# Substitutions in a minibinder against GMP synthase subunit B

The target is an archaeal GMP synthase [glutamine-hydrolyzing] subunit B.

Target sequence: MPPMSVNDKMRSISEALKERDSALVAFSGGVDSSVLAALAYRALGNYAIAVTADSPTLAPGELECAKEVAKEIGIEHIIITYDELDEPEFAKNPVERCYYCKKGLVRELKKIAEKCGINTIIEGTNLSDLKGHRPGHRAVTEGGVYNPFVEFGVTKEEIREMARELGLSVADKPSMACLSSRIPYGQAITHEALGRVGKAEAYLQSLGFNVVRVRDHNGIARIEIMPDEMARFLGMREAVASRLKSFGFSYVTLDLMGFRSGSMDEILPENITKH

Starting binder sequence: GEREMRELRRLFSQVAKKHQEVVDSGDLRKIAKIFALKRAFRLARRGEVGWDEVERALEIILEDVEAELNSDASYELARLIREFIRKVREYMRQ

Every structure and outcome here is a computed prediction, not a laboratory measurement.

## Step 1: Leu28Tyr

Is Leu28Tyr, in the binder's second helix, deleterious to binding? Yes, it is predicted to be. Leu28 rests against the target's Ile112 and Lys115, whereas the tyrosine variant cannot be placed reliably. The larger, polar-tipped ring may fit poorly here. The starting design remains the current lead.

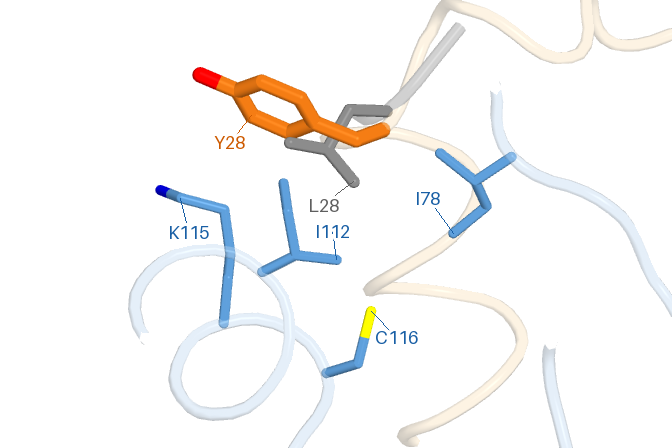
Leu28Tyr is shown with the old side chain in gray, the new in orange, and target residues Ile78, Ile112, Lys115 and Cys116 in blue. The close-ups each come from a single predicted structure, whose polar contacts are dashed; the description keeps to bonds found in a majority of the models.

## Step 2: Arg42Met

At a best estimate, does Arg42Met strengthen, weaken or preserve binding? It preserves it, by this estimate. In helix 2, Arg42 hydrogen-bonds to the backbone of target Asp21 and touches target Tyr47. Methionine packs against both, and binder Arg39 gains a hydrogen bond to the target's Cys116 backbone. The changes seem to cancel, and the substitution is set aside.

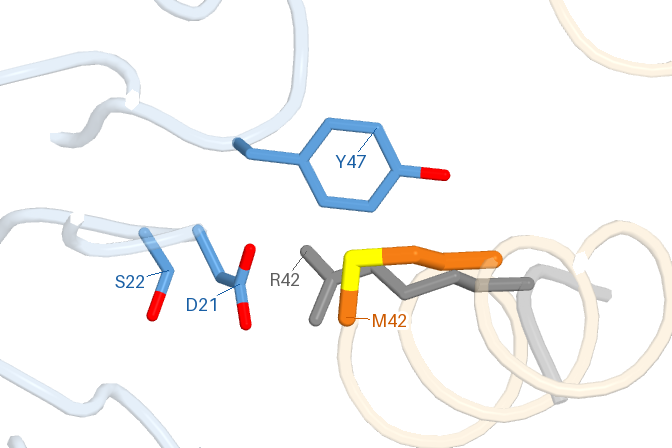
Arg42Met is shown with target residues Asp21, Ser22 and Tyr47.

## Step 3: Phe35Trp

Does Phe35Trp, in helix 2, strengthen or weaken the complex? It greatly strengthens the modelled complex. Tryptophan keeps phenylalanine's contacts with target Ile49, Cys116 and Ile118, extends to Ser22, Tyr47 and Ala48, and hydrogen-bonds to Glu76. Its larger ring probably fills this mostly nonpolar site better while offering a donor that phenylalanine lacks.

Elsewhere, binder Lys17 gains hydrogen bonds to target Tyr41 and the Gly74 backbone, and binder Ser25 trades its backbone bond with target Ile79 for contact with Ile78. This variant becomes the current lead.

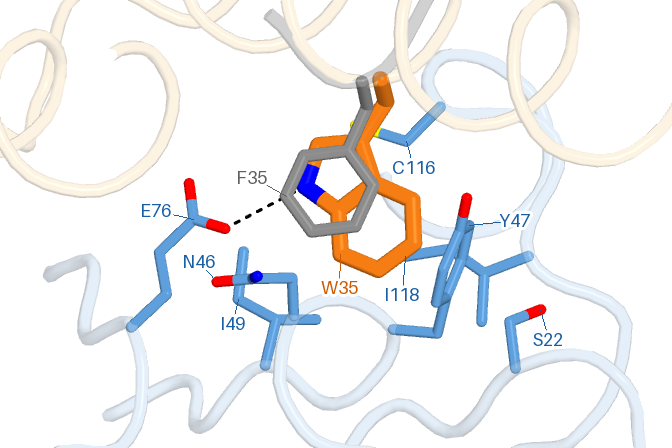
Phe35Trp is shown among target residues including Tyr47, Ile49, Glu76, Cys116 and Ile118.

## Step 4: Leu28Asp

Is Leu28Asp deleterious to binding? Yes, severely so in the prediction. Aspartate forms a salt bridge with target Lys115 but gives up leucine's contact with Ile112, and binder Trp35 loses touch with target Ser22. A charge pair apparently cannot replace nonpolar packing here. Leu28 stays.

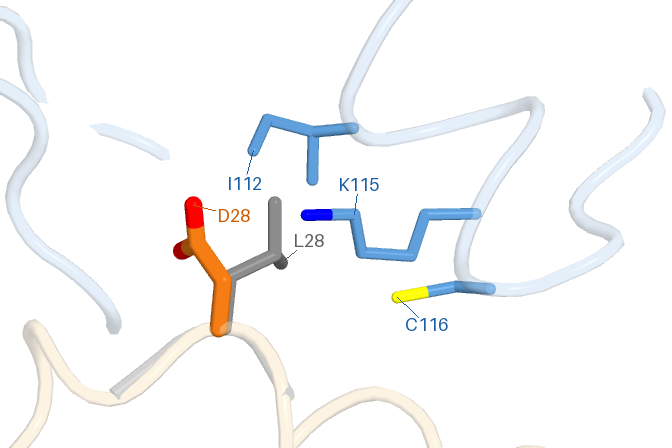
Leu28Asp is shown beside target residues Ile112, Lys115 and Cys116.

## Step 5: Arg42Met

With Trp35 in the binder, is Arg42Met expected to strengthen, weaken or preserve binding? It strengthens it, by this estimate. Methionine retains the packing against target Asp21 and Tyr47 but loses arginine's hydrogen bond and salt bridge to Asp21, while binder Trp35 slips away from target Ser22. These contacts do not explain the gain, though comparison with step 2 shows that a substitution's effect can depend on its background. Met42 joins the current lead.

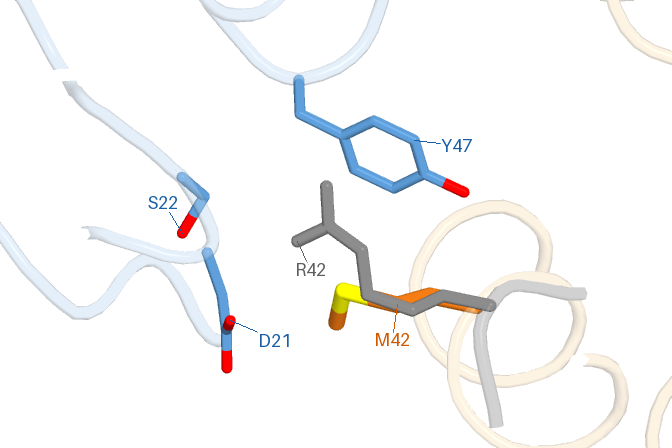
Arg42Met is drawn alongside target residues Asp21, Ser22 and Tyr47.

## Step 6: Lys38Arg

Does Lys38Arg strengthen or weaken the complex? It is predicted to weaken it sharply. From helix 2, Lys38 packs against and hydrogen-bonds with target Asn46 and Tyr47, and forms a salt bridge with Glu76. Arginine keeps the charge yet yields no dependable binding arrangement, suggesting that shape matters too. Lys38 is retained.

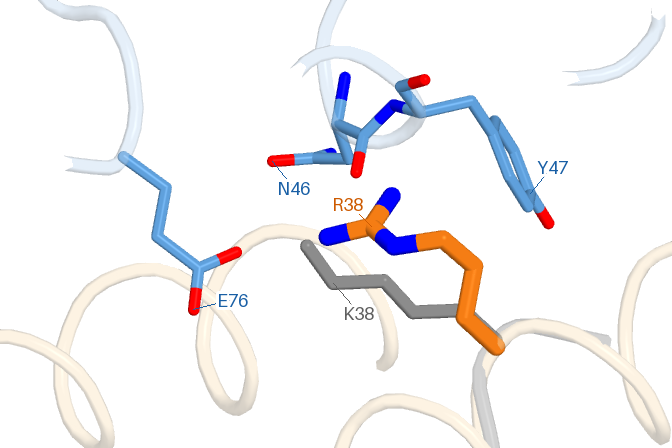
Lys38Arg is overlaid on the earlier design's pose, with target residues Asn46, Tyr47 and Glu76.

## Step 7: Ile31Lys

Is Ile31Lys, in helix 2, harmful to binding? Yes, the predicted harm is large. Ile31 lies against target Ile78, and with lysine the binder's placement becomes uncertain. The likely cost is putting a charge into a nonpolar contact. The current lead is unchanged.

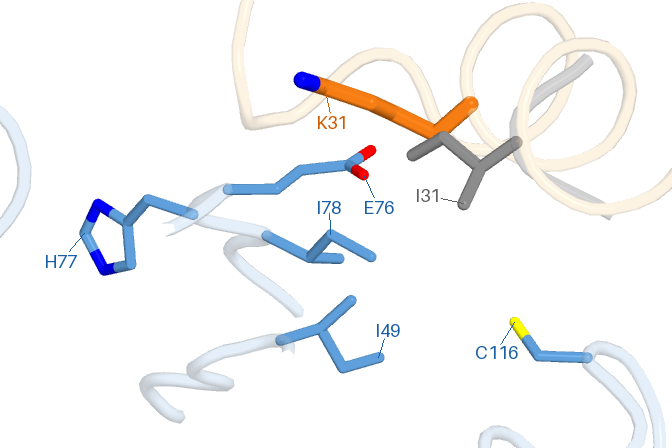
Ile31Lys is shown with target residues Ile49, Glu76, His77, Ile78 and Cys116.

## Step 8: Trp35Pro

What is the best estimate for Trp35Pro: stronger, weaker or preserved binding? Much weaker, by this estimate. The ring that spans target Tyr47, Ala48, Ile49, Cys116 and Ile118 and bonds to Glu76 is gone, and no trustworthy complex emerges. Proline may also distort helix 2, since it has no backbone hydrogen to donate. Trp35 stays.

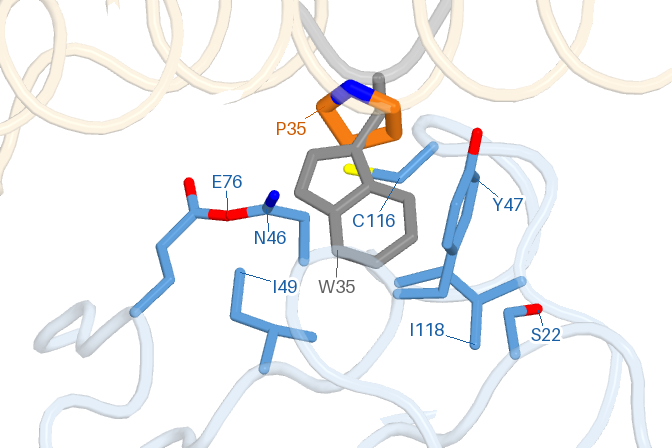
Trp35Pro is overlaid on the earlier design's pose, among target residues including Tyr47, Ile49, Glu76 and Ile118.

## Step 9: Arg29Glu

Does Arg29Glu, in helix 2, strengthen or weaken the complex? It is predicted to strengthen it substantially. Arginine only grazes target Lys115, whereas glutamate forms a salt bridge with it. The gain may come from that pairing, from removing repulsion between positive charges, or from both. Glu29 is carried forward.

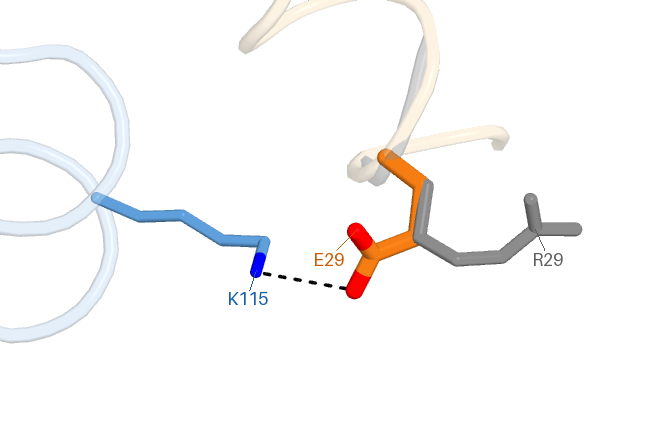
Arg29Glu is shown beside target residue Lys115.

## Step 10: Gln20Met

Is Gln20Met, in helix 1, deleterious to binding? No, it is predicted to be neutral. Either side chain rests against target Glu76, so glutamine's amide appears dispensable. Binder Ser25 regains its backbone hydrogen bond to target Ile79 without evident benefit. The current lead keeps Gln20.

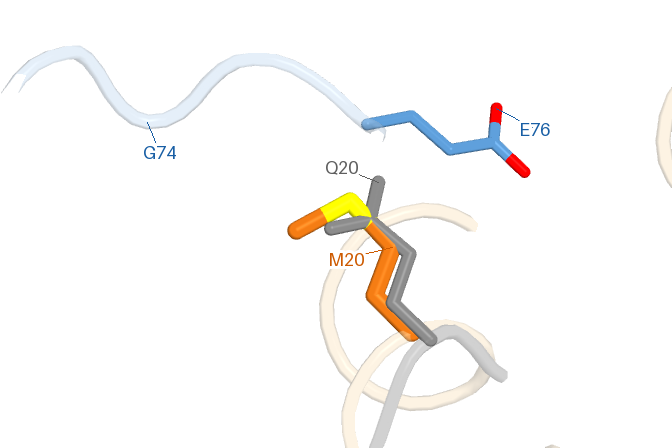
Gln20Met is shown with target residues Gly74 and Glu76.

## Step 11: Lys17Arg

Would Lys17Arg, in helix 1, be expected to strengthen, weaken or preserve binding? It preserves it, by this estimate. Lysine hydrogen-bonds to target Tyr41 and the Gly74 backbone, while arginine merely brushes Tyr41. Those bonds therefore seem to contribute little, perhaps because water competes for them. Lys17 remains.

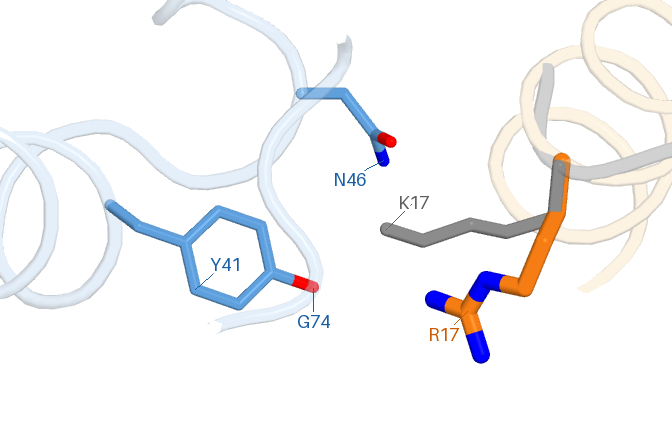
Lys17Arg is shown with target residues Tyr41, Asn46 and Gly74.

## Step 12: Ser25Ala

Does Ser25Ala strengthen or weaken the complex? It does neither in the prediction. In the loop after helix 1, serine only skims target His77, Ile78 and Ile79. Alanine makes a backbone hydrogen bond with Ile79, but as in step 10, that bond brings no clear advantage. The substitution is not kept.

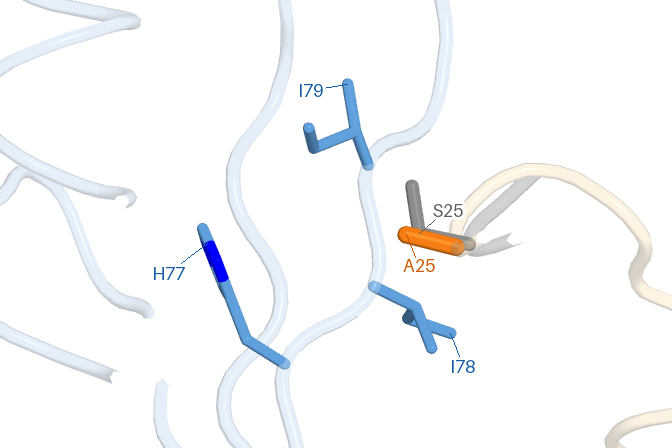
Ser25Ala is shown next to target residues His77, Ile78 and Ile79.

## Step 13: Lys38Val

Is Lys38Val deleterious to binding? Yes, predicted binding suffers badly, and the binder has no reliable placement. Valine is uncharged and probably too short to reproduce lysine's links to target Asn46, Tyr47 and Glu76. Together with step 6, this suggests a need for lysine's particular reach, shape and charge. Lys38 stays.

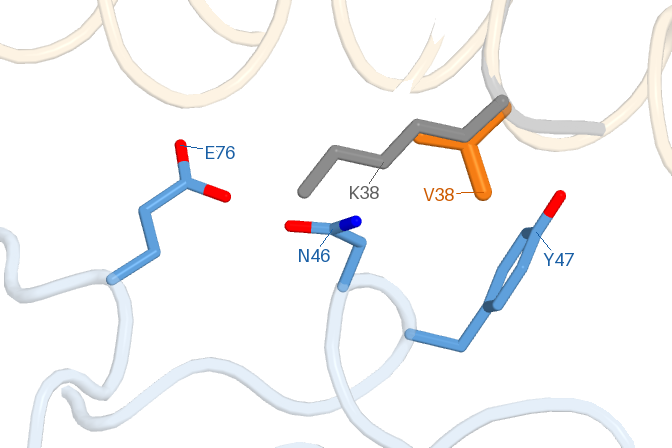
Lys38Val is overlaid on the earlier design's pose, with target residues Asn46, Tyr47 and Glu76.

## Step 14: Ala16Glu

At a best estimate, does Ala16Glu, in helix 1, strengthen, weaken or preserve binding? It weakens it, by this estimate. Alanine hardly reaches target Asn46, while glutamate packs against it and adds a hydrogen bond. However, binder Phe12 and Lys38 lose their packing with that asparagine, and binder Ser13 loses its hydrogen bond to it. The longer side chain seems to crowd out its neighbors, and Ala16 is retained.

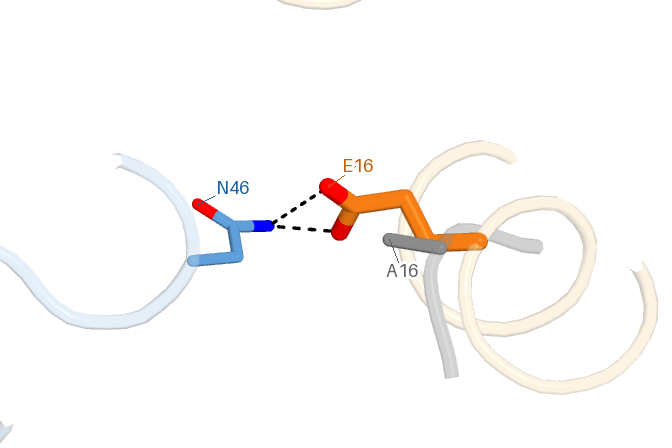
Ala16Glu is shown beside target residue Asn46.

## Step 15: Glu29Trp

Does Glu29Trp strengthen or weaken the complex? Neither, as modelled. The salt bridge to target Lys115 gives way to packing against the same residue. That packing may compensate, or the bridge may matter less than being rid of the original arginine. The current lead keeps Glu29.

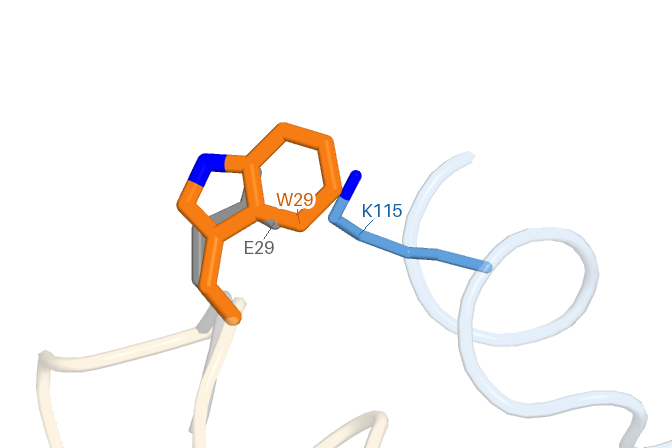
Glu29Trp is shown with target residue Lys115.

## Step 16: Glu29Met

Is Glu29Met harmful to binding? No, its computed effect is neutral. Methionine loses the salt bridge and scarcely meets target Lys115. Since glutamate, tryptophan and methionine fare alike, the gain in step 9 probably comes mainly from removing arginine's positive charge. Glu29 remains.

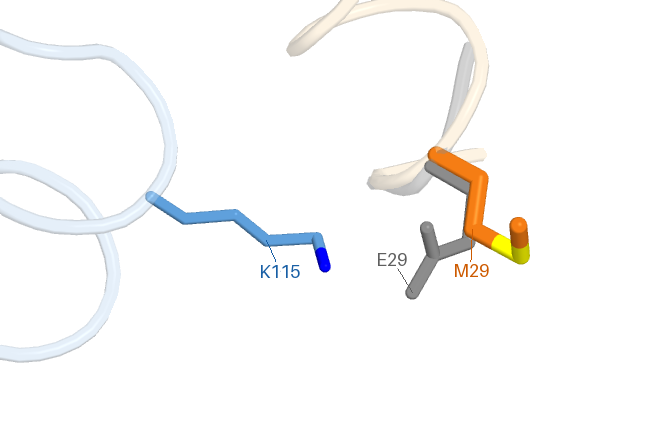
Glu29Met is shown next to target residue Lys115.

## Step 17: Gly26Val

Is Gly26Val expected to strengthen, weaken or preserve binding? It preserves it, by this estimate. The loop glycine makes only glancing contact with target Ile79. Valine packs against that residue, and binder Ser25 recovers its backbone hydrogen bond to it. Extra contact along this loop again seems to count for little, and the substitution is set aside.

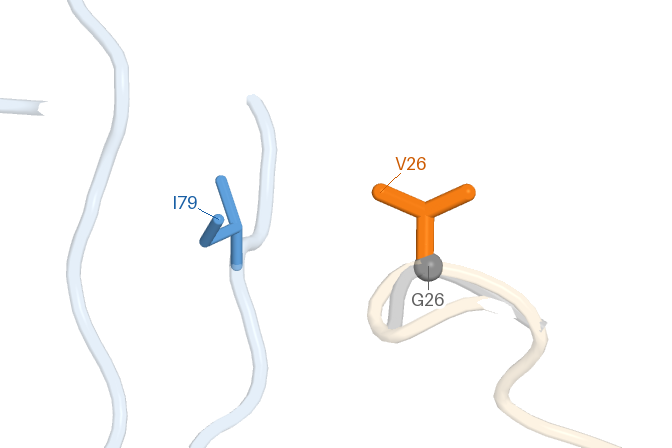
Gly26Val is shown beside target residue Ile79.

## What does this target want from a binder?

The best design overall is Arg29Glu/Phe35Trp/Arg42Met, predicted to bind far better than the starting design.

Its sequence: GEREMRELRRLFSQVAKKHQEVVDSGDLEKIAKIWALKRAFMLARRGEVGWDEVERALEIILEDVEAELNSDASYELARLIREFIRKVREYMRQ

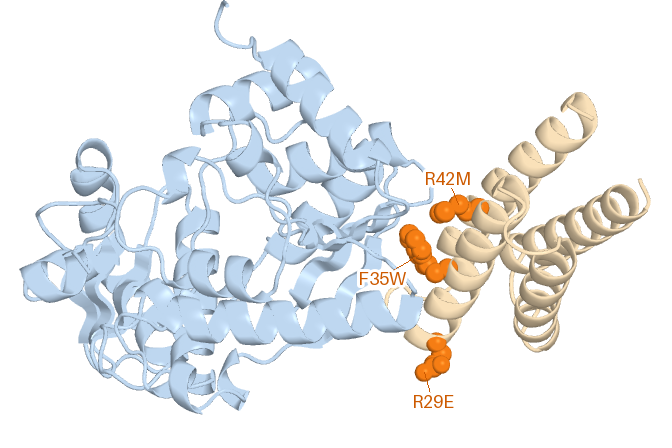
The whole complex is shown with the target in pale blue, the binder in pale orange and the Arg29Glu/Phe35Trp/Arg42Met side chains as orange spheres.

The predictions favor an interface carried by the binder's second helix. At its center, Trp35 covers the target's nonpolar patch around Ile49, Cys116 and Ile118 and hydrogen-bonds to Glu76. Binder Lys38 links target Asn46, Tyr47 and Glu76, and neither arginine nor valine can stand in for it. Aliphatic side chains suit binder positions 28 and 31, where leucine meets target Ile112 and isoleucine meets target Ile78.

Binder position 29, facing target Lys115, accepts an acidic or uncharged side chain. Methionine is favored over arginine at binder position 42 once Trp35 is present. Binder positions 17, 20, 25 and 26 tolerate the substitutions tried, without gain.

In the binder, the predictions argue against arginine at 29, tyrosine or aspartate at 28, lysine at 31, proline at 35 and glutamate in place of the small Ala16. They favor preserving close packing over adding a hydrogen bond or salt bridge that displaces it.